Nanobody designs against a PqqD family protein from Algihabitans albus

Target sequence: MKGRPRYVRNPEVVLTTVGGQFVLVLEAGARSYSLDPIASGIWRLLETPACSAEIFEALADAFPDEPPDQIAEDSAAVLGDLMAAGLVREA

Starting nanobody (VHH) sequence: QVKLEESGGGLVQAGGSLRLSCAASERTFSKYNVAWFRQAPGAEREFVAVISRYLGYTYYADSVKGRFTISRDNAKVTVYLQMNNLKREDTAVYFCAVTSTALITTDEDDVDYWGQGTQVTVSS

The predicted pose of the binder on its target:
Amino acid sequence: MKGRPRYVRNPEVVLTTVGGQFVLVLEAGARSYSLDPIASGIWRLLETPACSAEIFEALADAFPDEPPDQIAEDSAAVLGDLMAAGLVREA
Amino acid sequence: QVKLEESGGGLVQAGGSLRLSCAASERTFSKYNVAWFRQAPGAEREFVAVISRYLGYTYYADSVKGRFTISRDNAKVTVYLQMNNLKREDTAVYFCAVTSTALITTDEDDVDYWGQGTQVTVSS
């Protein structure tokens, strides 16, 4: 458990609603991203800092009709994309 | 290489319906989100709809929400855009597009591959 990175929201990201769907906005609207269910789940979990294991467990519980290994794989990809876009960072 | 094969365009009267198809490979559908963009004469290309590769999540431009439905048929490896209650403003070339990021973006600069486009013309 030691040394596992924890993730946090980038505090400059604004959550907003466009057409009734949640959208993350960065750089004063220059970049925007609609949240699919995986991305939305990760974003909500990161209200407080979390490590990847906590994220994957919570998402597997949230999507019990999906294979847990598939949820973990998809969540890792989405987390990576959130980080690459600057929406989430290591704490 | 990603190959996107669009079909279903044509001429339709206002208030009518049309269904566009975008066929690809299973490998493409497992790796990419699939979107539709459109470009009216003299205009910039604009986002229409997207279906996520995961959980089938969909997102629509405000101008088409409630009238257009994007869907996926995994058996036929085809994404559809069902366009109902068509208006003259919907006249455009419609492009199938794919993006490799898991995030849903509406920005054409994030598109990895484009189809050739199919013309939709809505007459009065």

The site spans a target strand carrying Y33 and S34, the loop at L35 and D36, and helical surface that includes P37, I38, D74, V78, D81 and L82. In the starting binder, CDR2 residues Y54, L55, Y57 and Y59 reach from target D74 across P37 to Q21. In CDR3, A102 and L103 lie against target D81 and its neighbors, while I104 makes a backbone-to-backbone hydrogen bond with target S34.

All structures and binding effects here are computed, and none is measured. Residues are numbered sequentially along each chain, without an antibody numbering scheme. Each design is made from, and compared with, the working design, meaning the best one so far.

Design 1. The binder takes I104T in CDR3, and its predicted affinity for the target falls. I104 packs against target S34 beside their backbone hydrogen bond, whereas the threonine variant has no reliable pose. Threonine keeps the branched shape but adds a hydroxyl, so the loss may reflect a preference for a nonpolar side chain here. The starting sequence remains the working design.

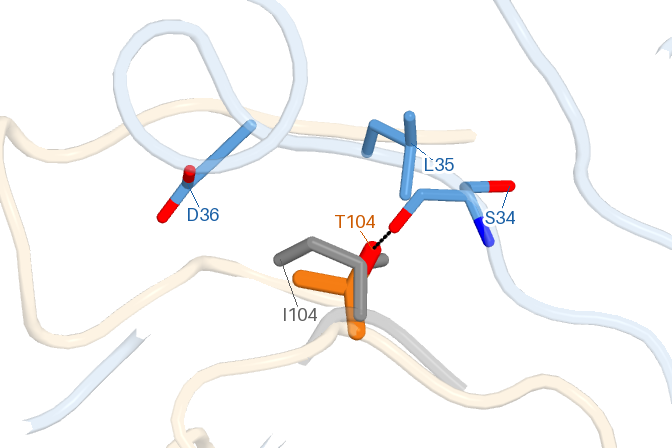
I104T beside target S34, L35 and D36, with the old side chain in gray, the new one in orange and target residues in blue. Throughout, dashed lines are the polar contacts of just the one model drawn; only those that persist from model to model count as bonds in the text.

Design 2. Judged against the working design, the I104V variant has a firmer predicted hold on the target. Valine keeps the backbone bond and packing with target S34 and also meets target D36. Elsewhere, binder S52 gains a hydrogen bond to target D36, and binder T105 packs on target Y33. Valine is nearly the shape of threonine, which suggests that the position suits a compact side chain provided it is nonpolar. I104V is carried forward.

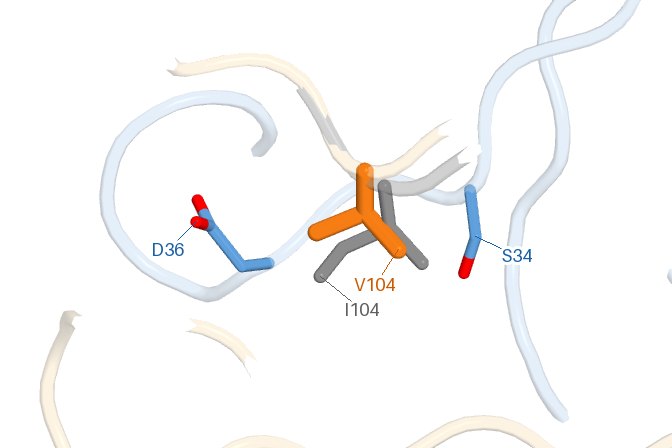
I104V with target S34 and D36.

Design 3. S100G, placed in CDR3 of the working design, leaves predicted binding about where it was. The serine only grazes target D81, and glycine makes no lasting contact. Binder R53 gains a salt bridge to target D74, Y57 packs on target S34 and T101 hydrogen-bonds to target D81, while binder A102 loses its packing on that aspartate. These shifts bring no net benefit, and S100 stays.

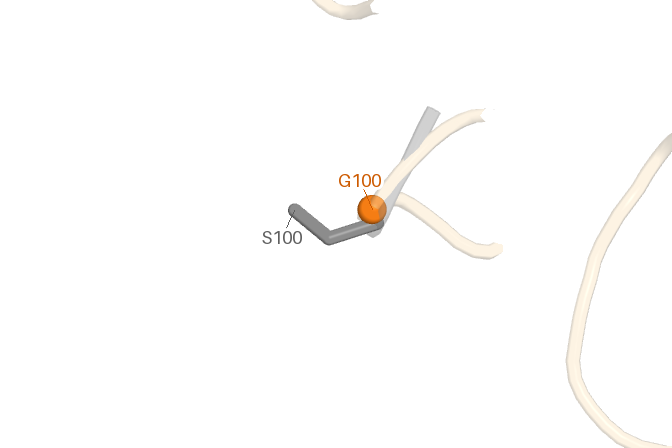
S100G, with no target residue near enough to be drawn.

Design 4. The change L103R sharply weakens predicted affinity. The binder's leucine rests against target Y33, D81 and L82, and with arginine the complex cannot be placed with confidence. Although the acidic D81 might seem a partner for arginine, the tyrosine and leucine make this a largely nonpolar spot, probably ill suited to a long, charged side chain. The change is dropped.

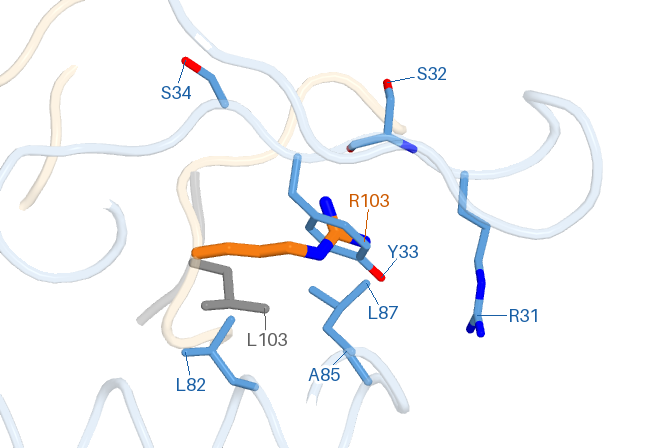
L103R, laid onto the earlier design's pose, near target Y33, S34, L82, A85 and L87.

Design 5. In this model, Y57N, Y59Q and D110M together appear to leave the binder far worse at binding the target. In the working design, Y57 hydrogen-bonds to target Q21, S34 and the L35 backbone, and lies against L35, D36 and P37. Binder Y59 covers target Q21, V23 and S34, while binder D110 only brushes target Y33. The variant has no dependable pose. Replacing both aromatic rings with smaller amides is the likely cause, but the changes are not tested separately. None is kept.

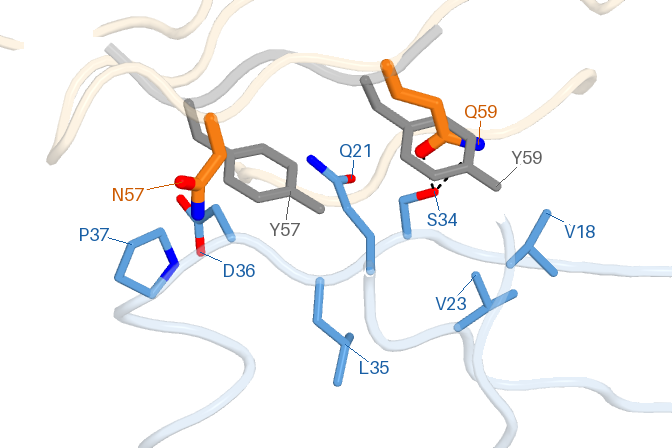
Y57N and Y59Q near target Q21, V23, S34, L35, D36 and P37.

Design 6. With L103W in the binder, predicted affinity falls steeply. The leucine's fit against target Y33, D81 and L82 gives way to an uncertain pose. Tryptophan is hydrophobic but much bulkier, so this result and the arginine one together suggest a recess with limited room. L103 stays.

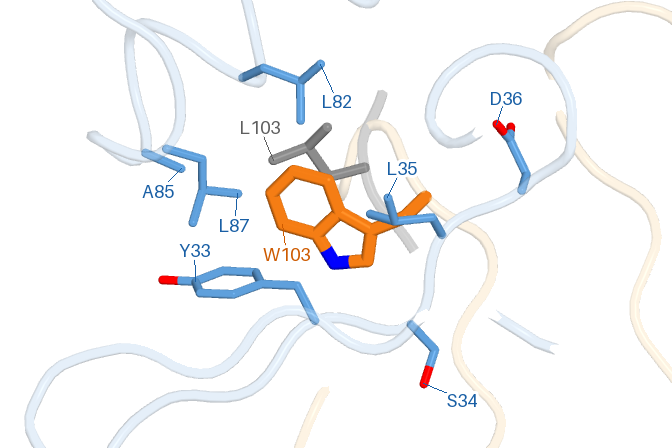
L103W near target Y33, L35, L82, A85 and L87.

Design 7. Against the working design, the Y54F variant is predicted to hold the target more firmly. The CDR2 tyrosine packs on target I38, D74 and V78; phenylalanine keeps I38 and D74 and meets I71 in place of V78. Binder R53 gains a salt bridge to target D74, and binder A102 loses its packing on target D81. The tyrosine hydroxyl has no hydrogen-bond partner on the target, so removing it plausibly suits this mostly aliphatic patch. Y54F joins I104V in the working design.

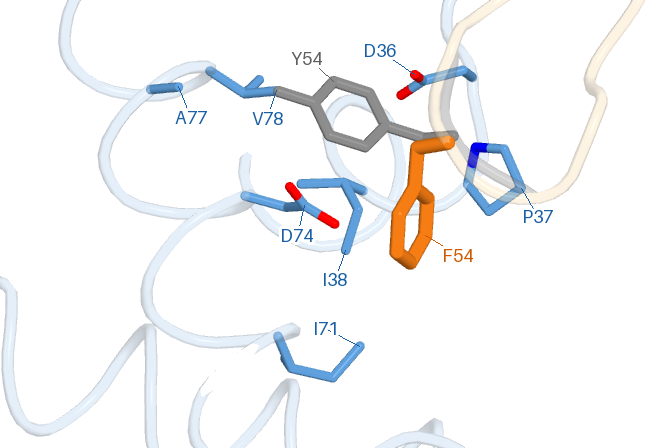
Y54F among target P37, I38, I71, D74 and V78.

Design 8. L103I, introduced into the working design, shifts predicted binding strongly for the worse. Isoleucine touches target Y33, D81 and L82 just as leucine does, so the contacts do not explain the loss. Branching closer to the backbone may alter how the loop sits in this version of the binder. The change is not adopted.

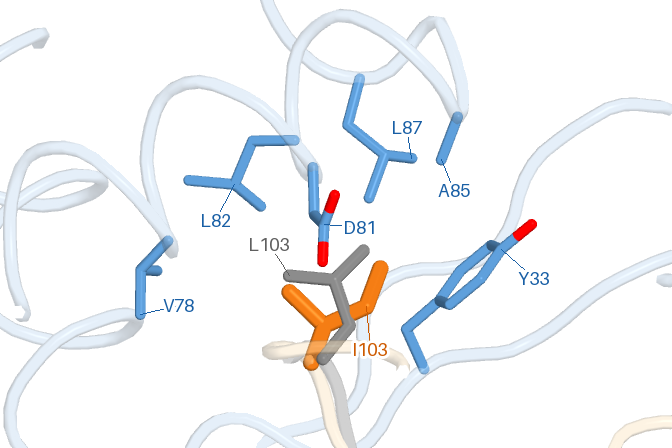
L103I with target Y33, V78, D81 and L82.

Design 9. The change F54H weakens predicted affinity. Histidine packs on target D74 and V78 but lacks the phenylalanine's contacts with I38 and I71. A polar ring appears less suited to these isoleucines, in line with the comparison of tyrosine and phenylalanine. F54 stays.

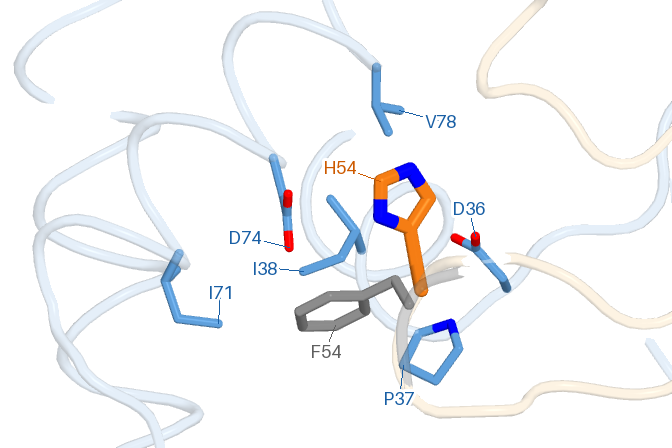
F54H near target I38, I71, D74 and V78.

Design 10. In this model, F54V appears to leave the binder no better or worse at binding. Valine keeps target I38 and D74, gives up I71, and touches D36 and V78. Binder L55 now reaches target I38, and binder D110 forms a salt bridge with target R31. The contacts that arrived in design 2, from binder S52, V104 and T105, are lost. Position 54 seems to depend more on being nonpolar than on being aromatic. With no gain, the working design keeps F54.

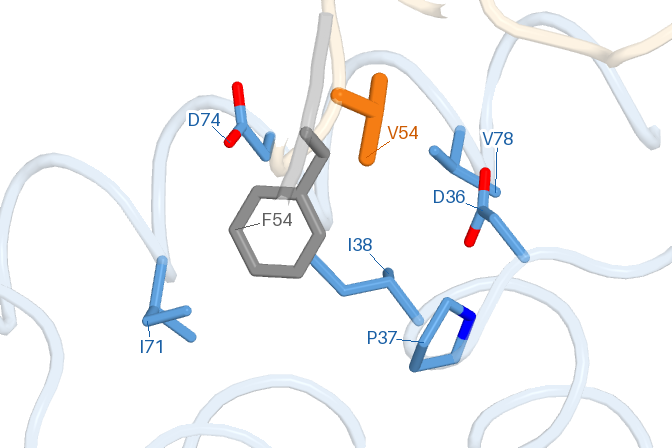
F54V near target D36, I38, I71, D74 and V78.

Design 11. The binder takes L55F, T101L and L103I together, and its predicted affinity rises. F55 keeps the leucine's contacts with target P37, F63 and E66 and extends to I38. L101 packs against target D81, which the threonine hardly reaches, while I103 retains target Y33, D81 and L82. The salt bridge from binder R53 to target D74 disappears. L103I alone was strongly unfavorable, so its new companions apparently offset its cost or alter its fit, though this design cannot apportion the credit. All three changes are carried forward.

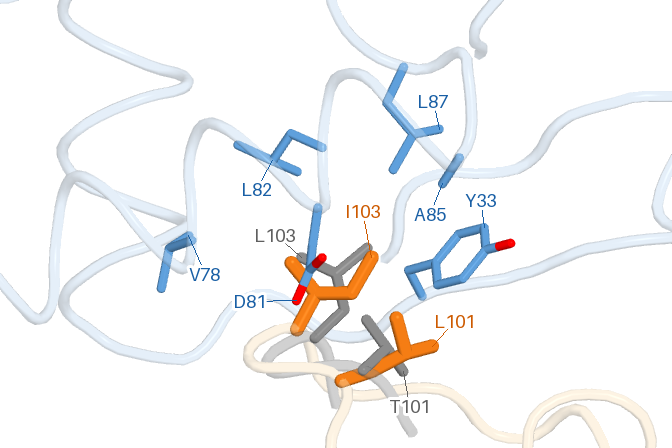
L103I and T101L near target Y33, V78, D81, L82 and A85.

Design 12. Judged against the working design, the Y57R variant has a far looser predicted hold. No trustworthy pose replaces the tyrosine's hydrogen bonds to target Q21, S34 and L35 or its packing along L35, D36 and P37. Arginine could in principle pair with target D36, but it probably cannot reproduce a rigid ring with a well-placed hydroxyl. This single change shows that Y57 matters in its own right, and the tyrosine stays.

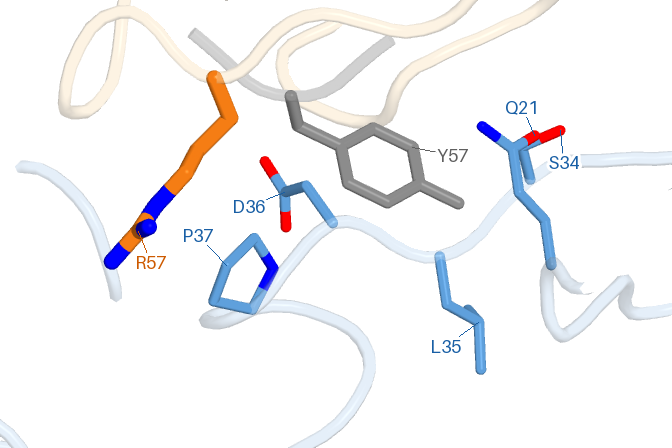
Y57R near target Q21, S34, L35, D36 and P37.

Design 13. F55L, which restores the original leucine, shifts predicted binding strongly for the worse. Leucine still touches target P37, F63 and E66 but loses I38, and binder L101 no longer packs on target D81. The reversal isolates F55 as important in this background, where L101 and I103 are present. Its larger ring probably fills the space between target P37, I38 and F63 better, and may help seat CDR3 as well. F55 is retained.

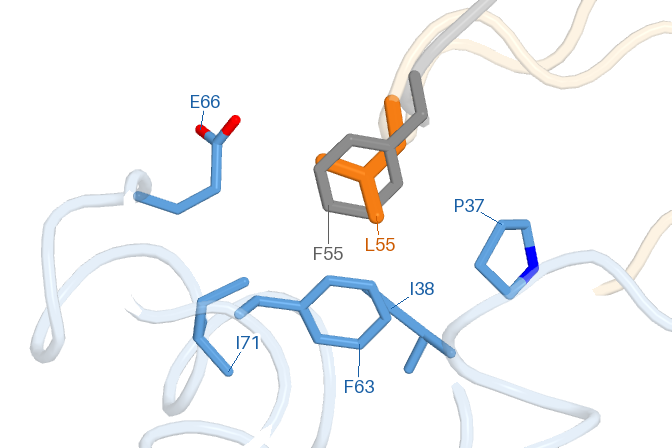
F55L with target P37, I38, F63, E66 and I71.

Design 14. The combination of R53Y, Y57I and T106D greatly weakens predicted affinity. Beforehand, binder R53 skims target A77, T106 hydrogen-bonds to target S32, and Y57 makes its network around target S34. Afterward the pose is unresolved. Isoleucine has neither ring nor hydroxyl, so losing Y57 could be enough, but the other changes may contribute. The working design stands.

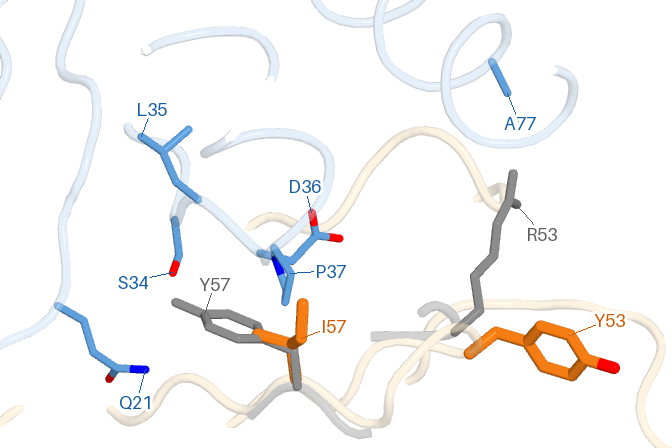
Y57I and R53Y, laid onto the earlier design's pose, near target Q21, S34, D36, P37 and A77.

Design 15. In this model, Y57V, D107N and D110L appear to leave the binder much worse at binding. Binder D107 and D110 have only glancing contact with target R31 and Y33, respectively, whereas Y57 is closely engaged from target Q21 to P37. The variant yields no convincing pose. The missing tyrosine is again the likeliest cause, although removing two negative charges from CDR3 could also matter. These changes are set aside.

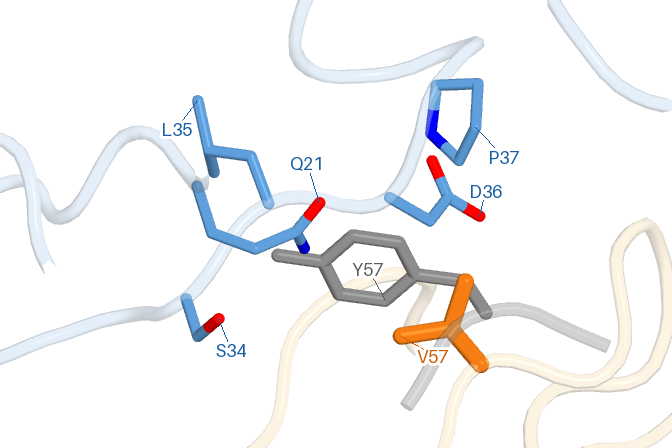
Y57V near target Q21, S34, L35, D36 and P37.

Design 16. With A102K, V104Q and T105Y in CDR3, predicted affinity drops sharply. Binder A102 sits against target A77 and V78 and bonds through its backbone to D81. V104 pairs with the target S34 backbone, and T105 packs on target Y33. The variant cannot be posed reliably. All three replacements are larger and may crowd this close-fitting stretch, and a polar residue at 104 echoes design 1, but no single change can be blamed. None is carried forward.

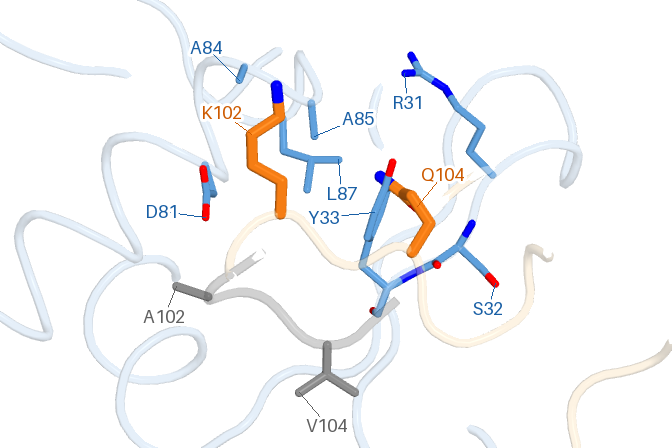
V104Q and A102K, laid onto the earlier design's pose, near target R31, S32, Y33, D81 and A85.

The best overall is design 11, which differs from the start by Y54F, L55F, T101L, L103I and I104V. It is predicted to bind far better than the starting nanobody, and its modelled interface is moderately confident.

Final sequence: QVKLEESGGGLVQAGGSLRLSCAASERTFSKYNVAWFRQAPGAEREFVAVISRFFGYTYYADSVKGRFTISRDNAKVTVYLQMNNLKREDTAVYFCAVTSLAIVTTDEDDVDYWGQGTQVTVSS

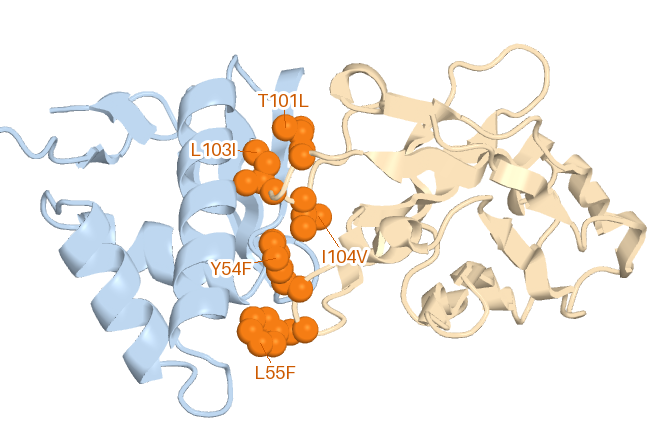
The whole final complex, with the target in pale blue, the binder in pale orange and side chains that differ from the start as orange spheres.

In CDR2, the predictions favor a nonpolar residue at binder position 54, against target I38, D74 and V78, where phenylalanine and valine fare about equally. They favor phenylalanine at 55, over target P37, I38 and F63, and tyrosine at 57, bonding to target Q21, S34 and L35. Binder S52 adds a hydrogen bond to target D36, and Y59, T58 and framework K65 gather around target Q21, though none of these is tested alone.

In CDR3, they favor a small nonpolar residue at 104, valine being the best tried, beside the backbone pairing with target S34. Position 103 suits a medium aliphatic side chain against target Y33 and L82, with isoleucine succeeding only alongside F55 and L101. Binder L101, A102, T105 and T106 complete the contact from target D81 to S32. The predictions argue against replacing Y57, against polar groups at 54 or 104, and against arginine or tryptophan at 103. A nearby target aspartate is not by itself a reason to add positive charge, since arginine fares poorly at both 57 and 103.